Engineer: The target is holo-[acyl-carrier-protein] synthase from Actinomycetes: MGKTAVGVDLVDVRRLALMIEDAGGDFLESVWTLAERTACGDAADRLAARWAAKEATMKALGVGIGTVDPIDIEVRVDDRGAPSVFLSRSAQARAAELNVESWSVSMSHEGGMALAVAVATLGD

The starting nanobody, numbered sequentially, is: QVQLQESGGGLVQPGGSLRLSCAASGFTFSTYSSNWVRQAPEKGLEWVSAIQEVDGTTYYKDSVKGRFTVSRDNAKNTLYLQMNSLKPEDAAQYYCAKLVSDRGNPDLYRGQGTQVTVSS

Predicted complex (target, then binder):
């Protein structure tokens, strides 16, 4: 019998933009994958949505900060605008421990906030 | 109370080396990554290097690749930056910074910094 695990996160877009400005633009390389940076450029709202999705994914995995590196959760968006996540390294290892079989992800932004929900379908 | 204390700065000739240290204390929460950021006079902040918390993957700004090495000693809660082949453009105040989550928002905690001066 399969179970589900869910995580949700909200990110303040302006706060993220200020943090990136304070760290310098090259900082992005350590947090967002090349594919994510190519898709988002410097658009803070798009970067914030992907951070929210990474955080939501970590929450669904039942982990605190420092158990999974955020860059190991790559947020992808297809031609229709549908988001998904690809897990590698630390994130993949944790998902395997929980017997995660699939992910459903949604994200949106409005009014200076980015929101993401991540749902893991767990195996028996 | 969270504290980051940088040390190891100083005066060095071009081509010389320095090793910066950052001692962390008072952290009761995990962080995502440890970073080095620098600021030269009359310039903005410039990210230099990062090391990921879990798997230890390192990242470098292109202009320092091959010359700088970031590392950690987890037993001492200390972050290091080995800087070799120093150039005048590397002169700056160097800060360590830790990437954290504040209720789902990413944030950087930064220390007070240590000065690196490169002159002949």
């Amino acid at each position: 019998m399969g179970k589900t695990a869910v995580g949700v996160d909200l990110v303040d877009v302006r706060r993220l933009a200020l943090m990136i400005e304070d760290a310098g633009g090259d900082f992005l390389e350590s947090v967002w994958t090349l594919a994510e940076r190519t898709a988002c450029g410097d658009a803070a709202d798009r970067l914030a949505a992907r951070w929210a999705a990474k955080e939501a994914t970590m929450k669904a995995l039942g982990v605190g900060i420092g158990t999974v590196d955020p860059i190991d959760i790559e947020v992808r968006v297809d031609d229709r605008g549908a988001p998904s996540v690809f897990l590698s390294r630390s994130a993949q290892a944790r998902a395997a421990e929980l017997n995660v079989e699939s992910w459903s992800v949604s994200m949106s932004h409005e009014g200076g906030m980015a929101l993401a929900v991540a749902v893991a379908t767990l195996g028996d | 109370q969270v504290q980051l204390q940088e040390s190891g700065g100083g005066l060095v000739q071009p081509g010389g080396s320095l090793r910066l240290s950052c001692a962390a204390s008072g952290f009761t929460f995990s962080t995502y990554s440890s970073n080095w950021v620098r600021q030269a006079p009359e310039k903005g902040l410039e990210w230099v290097s990062a090391i990921q918390e879990v798997d230890g993957t390192t990242y470098y700004k292109d202009s320092v690749k091959g010359r700088f090495t970031v590392s950690r000693d987890n037993a001492k809660n200390t972050l290091y930056l080995q800087m070799n082949s120093l150039k005048p453009e590397d002169a700056a105040q160097y800060y360590c910074a830790k990437l954290v989550s504040d209720r789902g928002n990413p944030d950087l905690y930064r220390g007070q910094g240590t000065q690196v001066t490169v002159s002949s």

Analyst: Every structure and effect here comes from a model's prediction and rating of the interface, not from measurement.

Engineer: What does Pro106Trp do in the binder's CDR3 loop?

Analyst: Pro106 nestles against the target's Leu16, Met19 and Trp51. Predicted affinity falls sharply. The model cannot place the binder reliably, perhaps because tryptophan is too large for this hydrophobic niche. The starting design remains the reference.

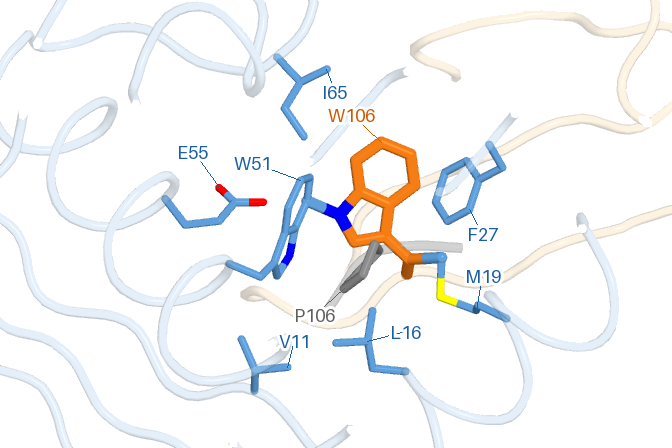
Pro106Trp near target Leu16, Met19 and Trp51, with the old side chain gray, the new one orange and target residues blue. The close-ups each come from a single predicted structure, whose polar contacts are dashed; the text counts only contacts that most of the models share.

Engineer: And Tyr32Ile, in CDR1?

Analyst: Tyr32 touches target Trp51, Met58, Ile65 and Pro70 and hydrogen-bonds to Glu55. The mutation is computed to be unfavorable. Isoleucine keeps much of the packing but loses Met58 and Glu55, probably for lack of reach and a hydroxyl.

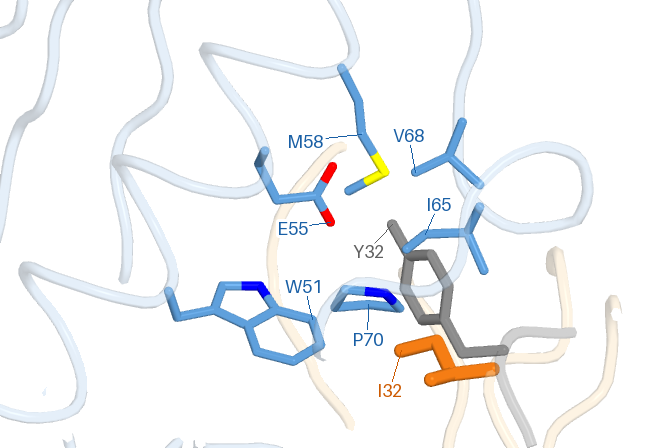
Tyr32Ile among target Trp51, Glu55, Met58, Ile65 and Pro70.

Engineer: What if Thr31Leu and, in CDR2, Asp55Gly accompany Pro106Trp?

Analyst: Thr31 grazes target Ile65 and Gly66, while Asp55 forms a salt bridge with target Arg89 and a backbone hydrogen bond to Asp69. This design is predicted to impair binding greatly. The binder shifts, Gly55 has no stable contact, and Trp106 rests on target Met19 and Phe27. Both the bulk and the lost bridge may contribute.

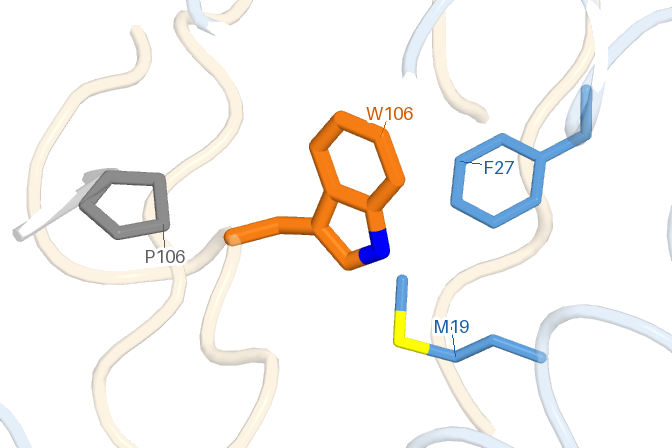
Pro106Trp by target Met19 and Phe27, with the old binder overlaid on the new pose.

Engineer: How about Ala50Pro in CDR2, with Asp102Gln and Gly104Asn in CDR3?

Analyst: Ala50 brushes target Ser30, Asp102 pairs with target Arg15, and Gly104's backbone hydrogen-bonds to target Trp51. By the model, this design is much less likely to bind. In a shifted pose, Asn104 reaches target Asp9 and Leu10, but neutral Gln102 loses the salt bridge, plausibly part of the cost.

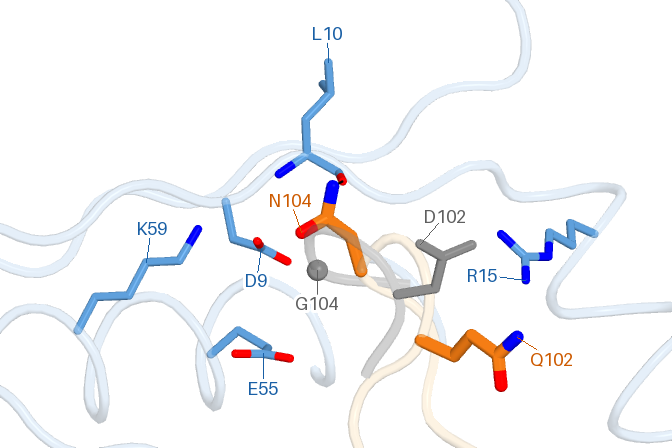
Gly104Asn and Asp102Gln near target Asp9, Leu10 and Arg15.

Engineer: What about Tyr59Ile in CDR2, with Asn105Tyr and Asp107Glu in CDR3?

Analyst: Tyr59 lies against target Glu29, Ser30 and Ile71. Asn105 hydrogen-bonds to the target's Asp12 backbone and touches its Arg15, the salt-bridge partner of binder Asp107. Predicted affinity falls steeply. No dependable pose emerges, so contacts cannot assign the blame.

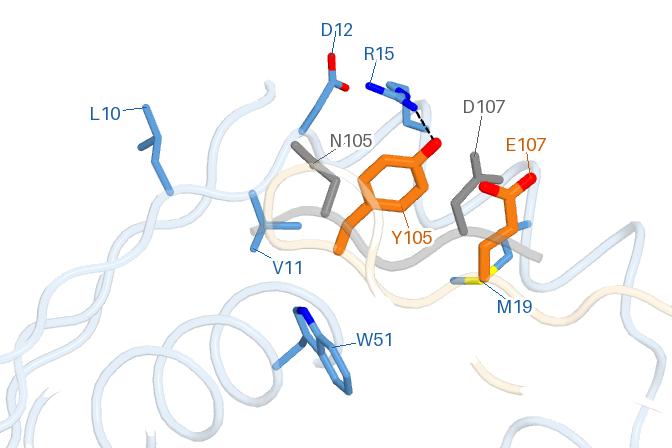
Asn105Tyr and Asp107Glu beside target Asp12 and Arg15.

Engineer: Suppose Thr31Phe and Asn35Thr in CDR1 join Ser101Arg in CDR3?

Analyst: Like Thr31, Asn35 makes only light contact, with target Phe27 and Ser30. Ser101 hydrogen-bonds to target Glu55. The combination is computed to be highly unfavorable. Its placement is uncertain; arginine may not fit where serine does, though that mutation is not isolated.

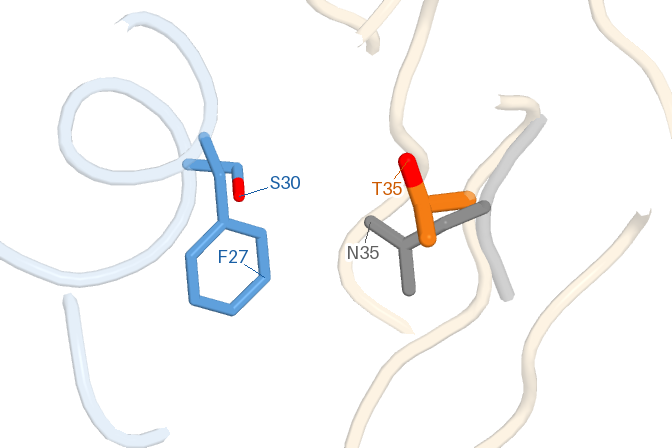
Asn35Thr near target Phe27 and Ser30, overlaid on the reference pose.

Engineer: And Asn105Glu, Pro106Ile and Asp107Ala together?

Analyst: The original stretch contacts target Asp12, Arg15 and the hydrophobic niche. The mutations are predicted to impair binding severely. The model settles on no clear arrangement, possibly because charge pairing and loop shape change at once.

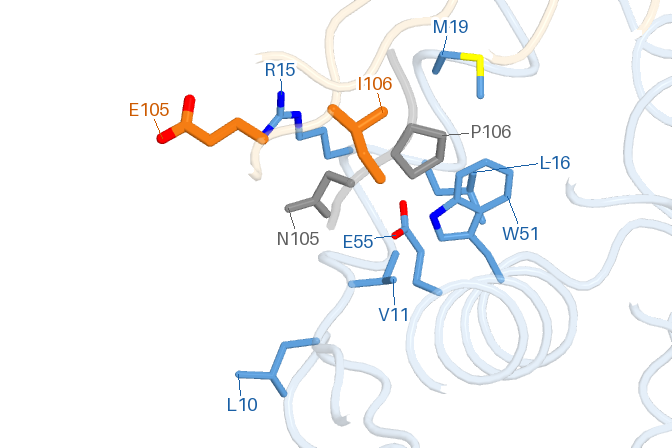
Pro106Ile and Asn105Glu near target Arg15, Leu16 and Trp51, overlaid on the reference pose.

Engineer: What does Gly104Leu do alone?

Analyst: Gly104 meets target Trp51 through its backbone. With leucine, the design is far less likely to bind, by the model. There is no trustworthy pose. The loop may need glycine's small size or backbone freedom, which would also fit the design containing Gly104Asn.

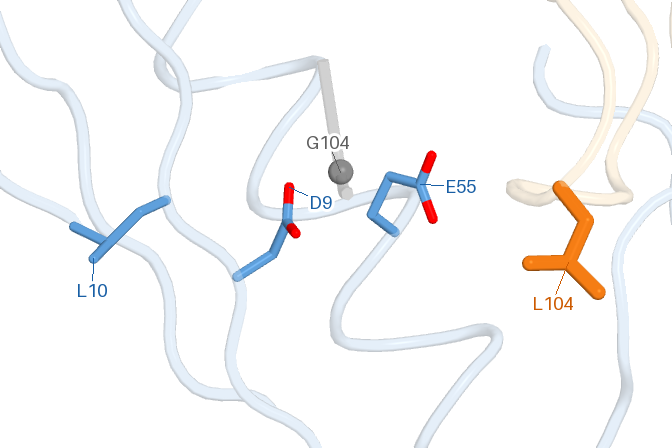
Gly104Leu near target Asp9, Leu10 and Glu55, overlaid on the reference pose.

Engineer: And Asn35Met?

Analyst: Asn35 only skims target Phe27 and Ser30. Predicted affinity falls. Methionine packs against Phe27, but binder Leu108 loses that contact and framework Trp47 loses its backbone bond to target Ala23. The new packing seems to come at its neighbors' expense.

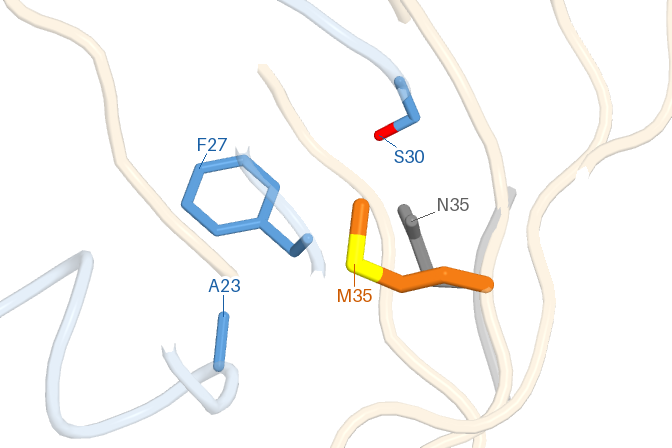
Asn35Met beside target Ala23, Phe27 and Ser30.

Engineer: What if Pro106Trp comes with Thr31Tyr and Leu108Met?

Analyst: Thr31 is peripheral, Pro106 fills the niche, and CDR3's Leu108 covers target Met19, Ala23 and Phe27. This design is computed to be unfavorable, though less so than Pro106Trp alone. Trp106 lies against target Val11, Arg15, Leu16 and Met19, while Met108 has no lasting contact. The binder shifts, perhaps accommodating tryptophan at the cost of CDR1 packing.

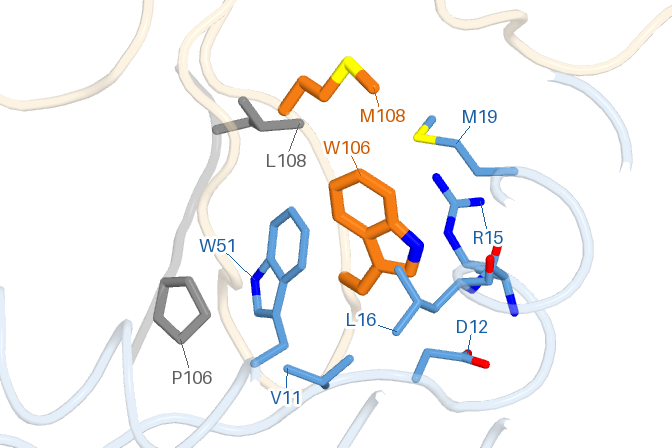
Pro106Trp and Leu108Met near target Arg15, Leu16 and Met19, with the old binder overlaid on the new pose.

Engineer: How do Gln52Leu, Ser101Asn and Arg103Ala fare?

Analyst: CDR2's Gln52 hydrogen-bonds to the target's Ser30 backbone and touches its Asp69. In CDR3, Ser101 bonds to target Glu55, and Arg103 grazes target Asp9 and Leu10. Predicted affinity falls a long way. Lost hydrogen bonds could be responsible, but no reliable pose supports that inference.

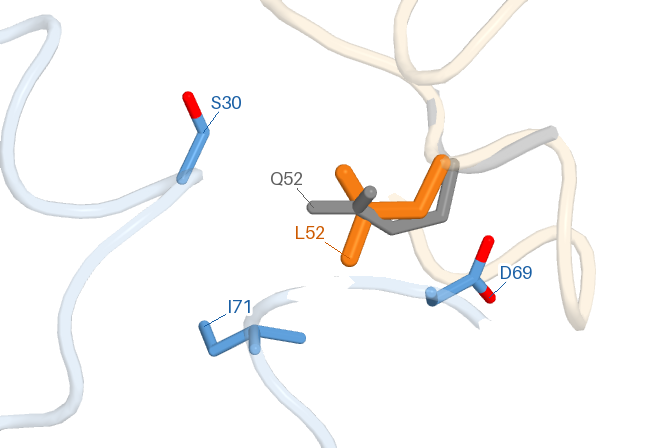
Gln52Leu near target Ser30, Asp69 and Ile71, overlaid on the reference pose.

Engineer: What about Asp107Pro by itself?

Analyst: Asp107 pairs with target Arg15. The mutation is predicted to impair binding strongly, and the binder's position becomes unclear. Proline removes the charge and constrains the backbone, and either could matter.

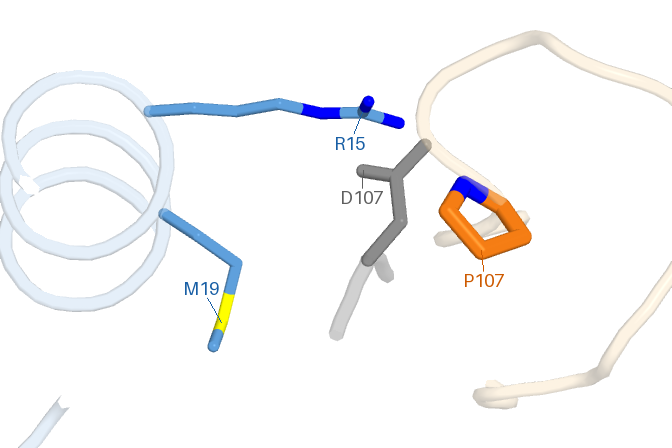
Asp107Pro near target Arg15 and Met19, overlaid on the reference pose.

Engineer: And Asp55Pro, Asn105Arg and Asp107Glu?

Analyst: Asp55 pairs with target Arg89, while Asn105 and Asp107 engage target Arg15. By the model, this design is much less likely to bind. It yields no convincing complex. Arg105 might repel the target's Arg15, but the mutations cannot be separated.

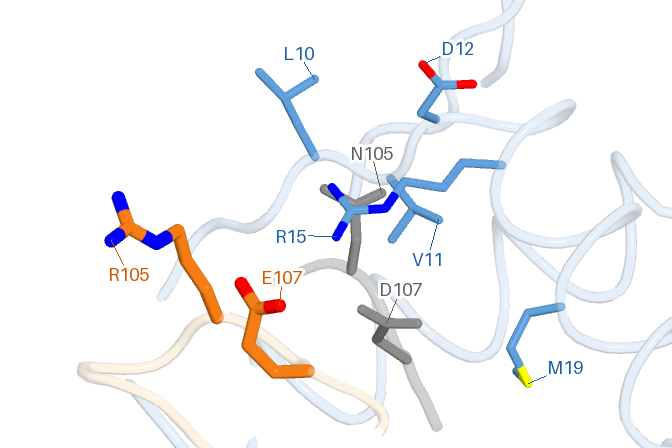
Asn105Arg and Asp107Glu beside target Asp12 and Arg15.

Engineer: What does Glu53Trp do in CDR2?

Analyst: Glu53 hydrogen-bonds through its backbone to target Asp69. Predicted affinity rises, and this design becomes the reference. Trp53 bonds to the backbone of target Gly66. Binder Ser33 gains a hydrogen bond to target Asp69, and framework Leu45 one to target Ala23, although Tyr32 loses target Trp51 and Glu55. Removing a negative charge near Asp69 may help the binder settle.

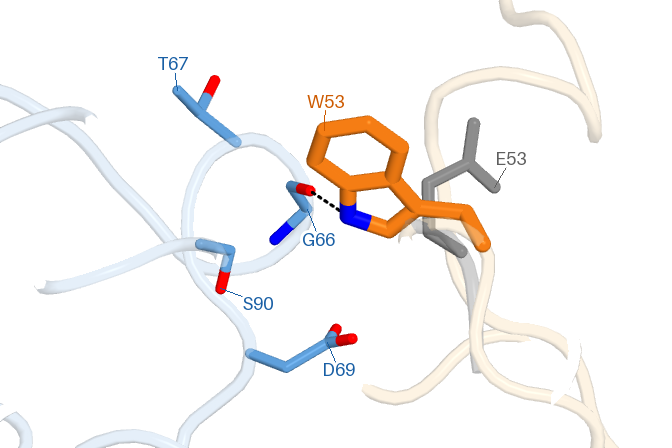
Glu53Trp near target Gly66, Thr67, Asp69 and Ser90, with the old binder overlaid on the new pose.

Engineer: From that reference, what about Trp53Tyr, Arg103Leu and Leu108Phe?

Analyst: Trp53 has its bond to target Gly66, Arg103 now sits near the like-charged target Arg15, and Leu108 touches target Met19. The set is predicted to improve binding and carries forward as the reference. Tyr53 hydrogen-bonds to the target's Thr67 backbone and lies against Thr67, Asp69 and Ser90. Phe108 spans target Met19 and Phe27, while Leu103 makes little contact. Better aromatic packing or reduced repulsion could explain the gain.

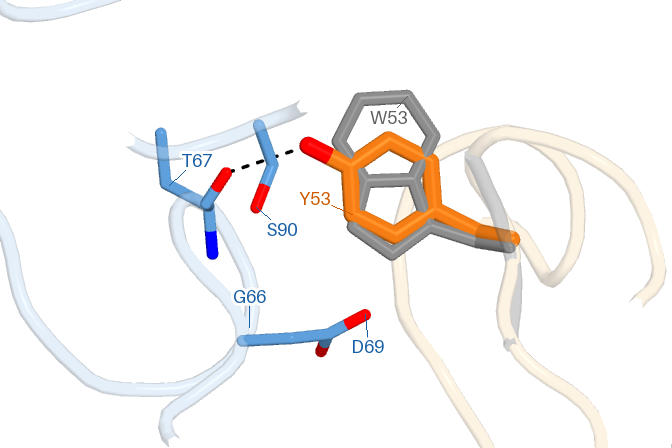
Trp53Tyr beside target Gly66, Thr67, Asp69 and Ser90.

Engineer: What happens with Leu103Arg, which restores the arginine?

Analyst: Leu103 lightly touches target Leu10 and Arg15. Predicted affinity is essentially unchanged, so the reference keeps leucine. Arg103 again approaches target Arg15, apparently at little cost. The preceding gain therefore probably comes from Tyr53, Phe108 or both.

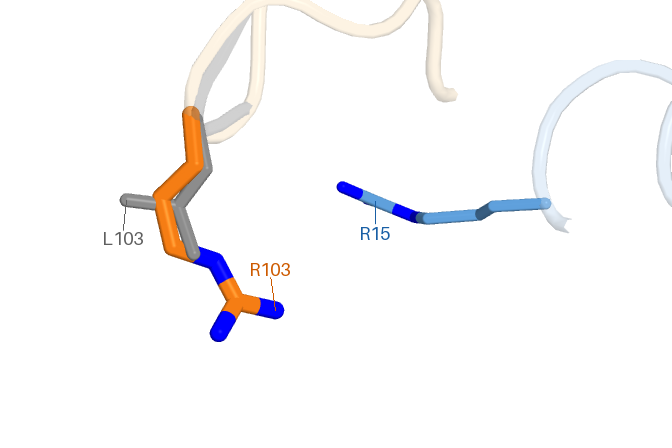
Leu103Arg beside target Arg15.

Engineer: Which design is best overall?

Analyst: The one carrying Glu53Tyr, Arg103Leu and Leu108Phe, with a confidently modelled interface and predicted affinity far above the start: QVQLQESGGGLVQPGGSLRLSCAASGFTFSTYSSNWVRQAPEKGLEWVSAIQYVDGTTYYKDSVKGRFTVSRDNAKNTLYLQMNSLKPEDAAQYYCAKLVSDLGNPDFYRGQGTQVTVSS

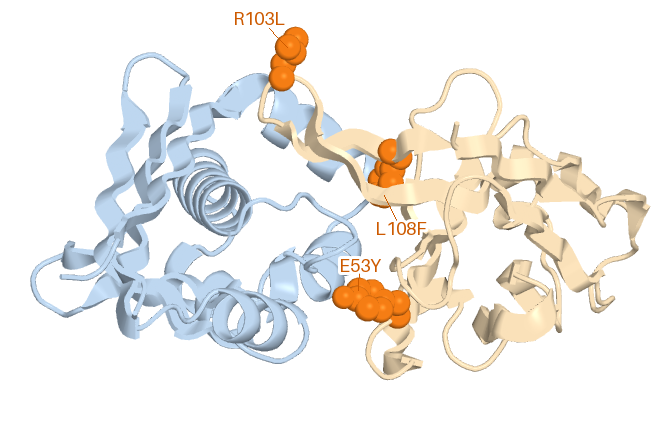
The final complex, with the target pale blue, the binder pale orange and side chains that differ from the start as orange spheres.

Engineer: What does this target want from a binder?

Analyst: The predictions favor a CDR3 that surrounds target Arg15 with Asp102, Asn105 and Asp107, keeps glycine at 104, and sets compact Pro106 against target Leu16, Met19 and Trp51. In the best design, small, polar Ser101 bonds to target Glu55, and aromatic Phe108 covers target Met19 and Phe27. Position 103 accepts leucine or arginine.

In CDR2, they favor an uncharged aromatic that can hydrogen-bond at 53, facing the target's loop from Gly66 to Asp69. Polar Gln52 and acidic Asp55 engage target Arg89, while Tyr59 and framework Trp47 supply aromatic packing, although none of these is changed alone.

They disfavor bulk at binder positions 104 and 106, proline at 107, methionine at 35 and isoleucine at 32. A new contact alone is not enough, since it can displace others.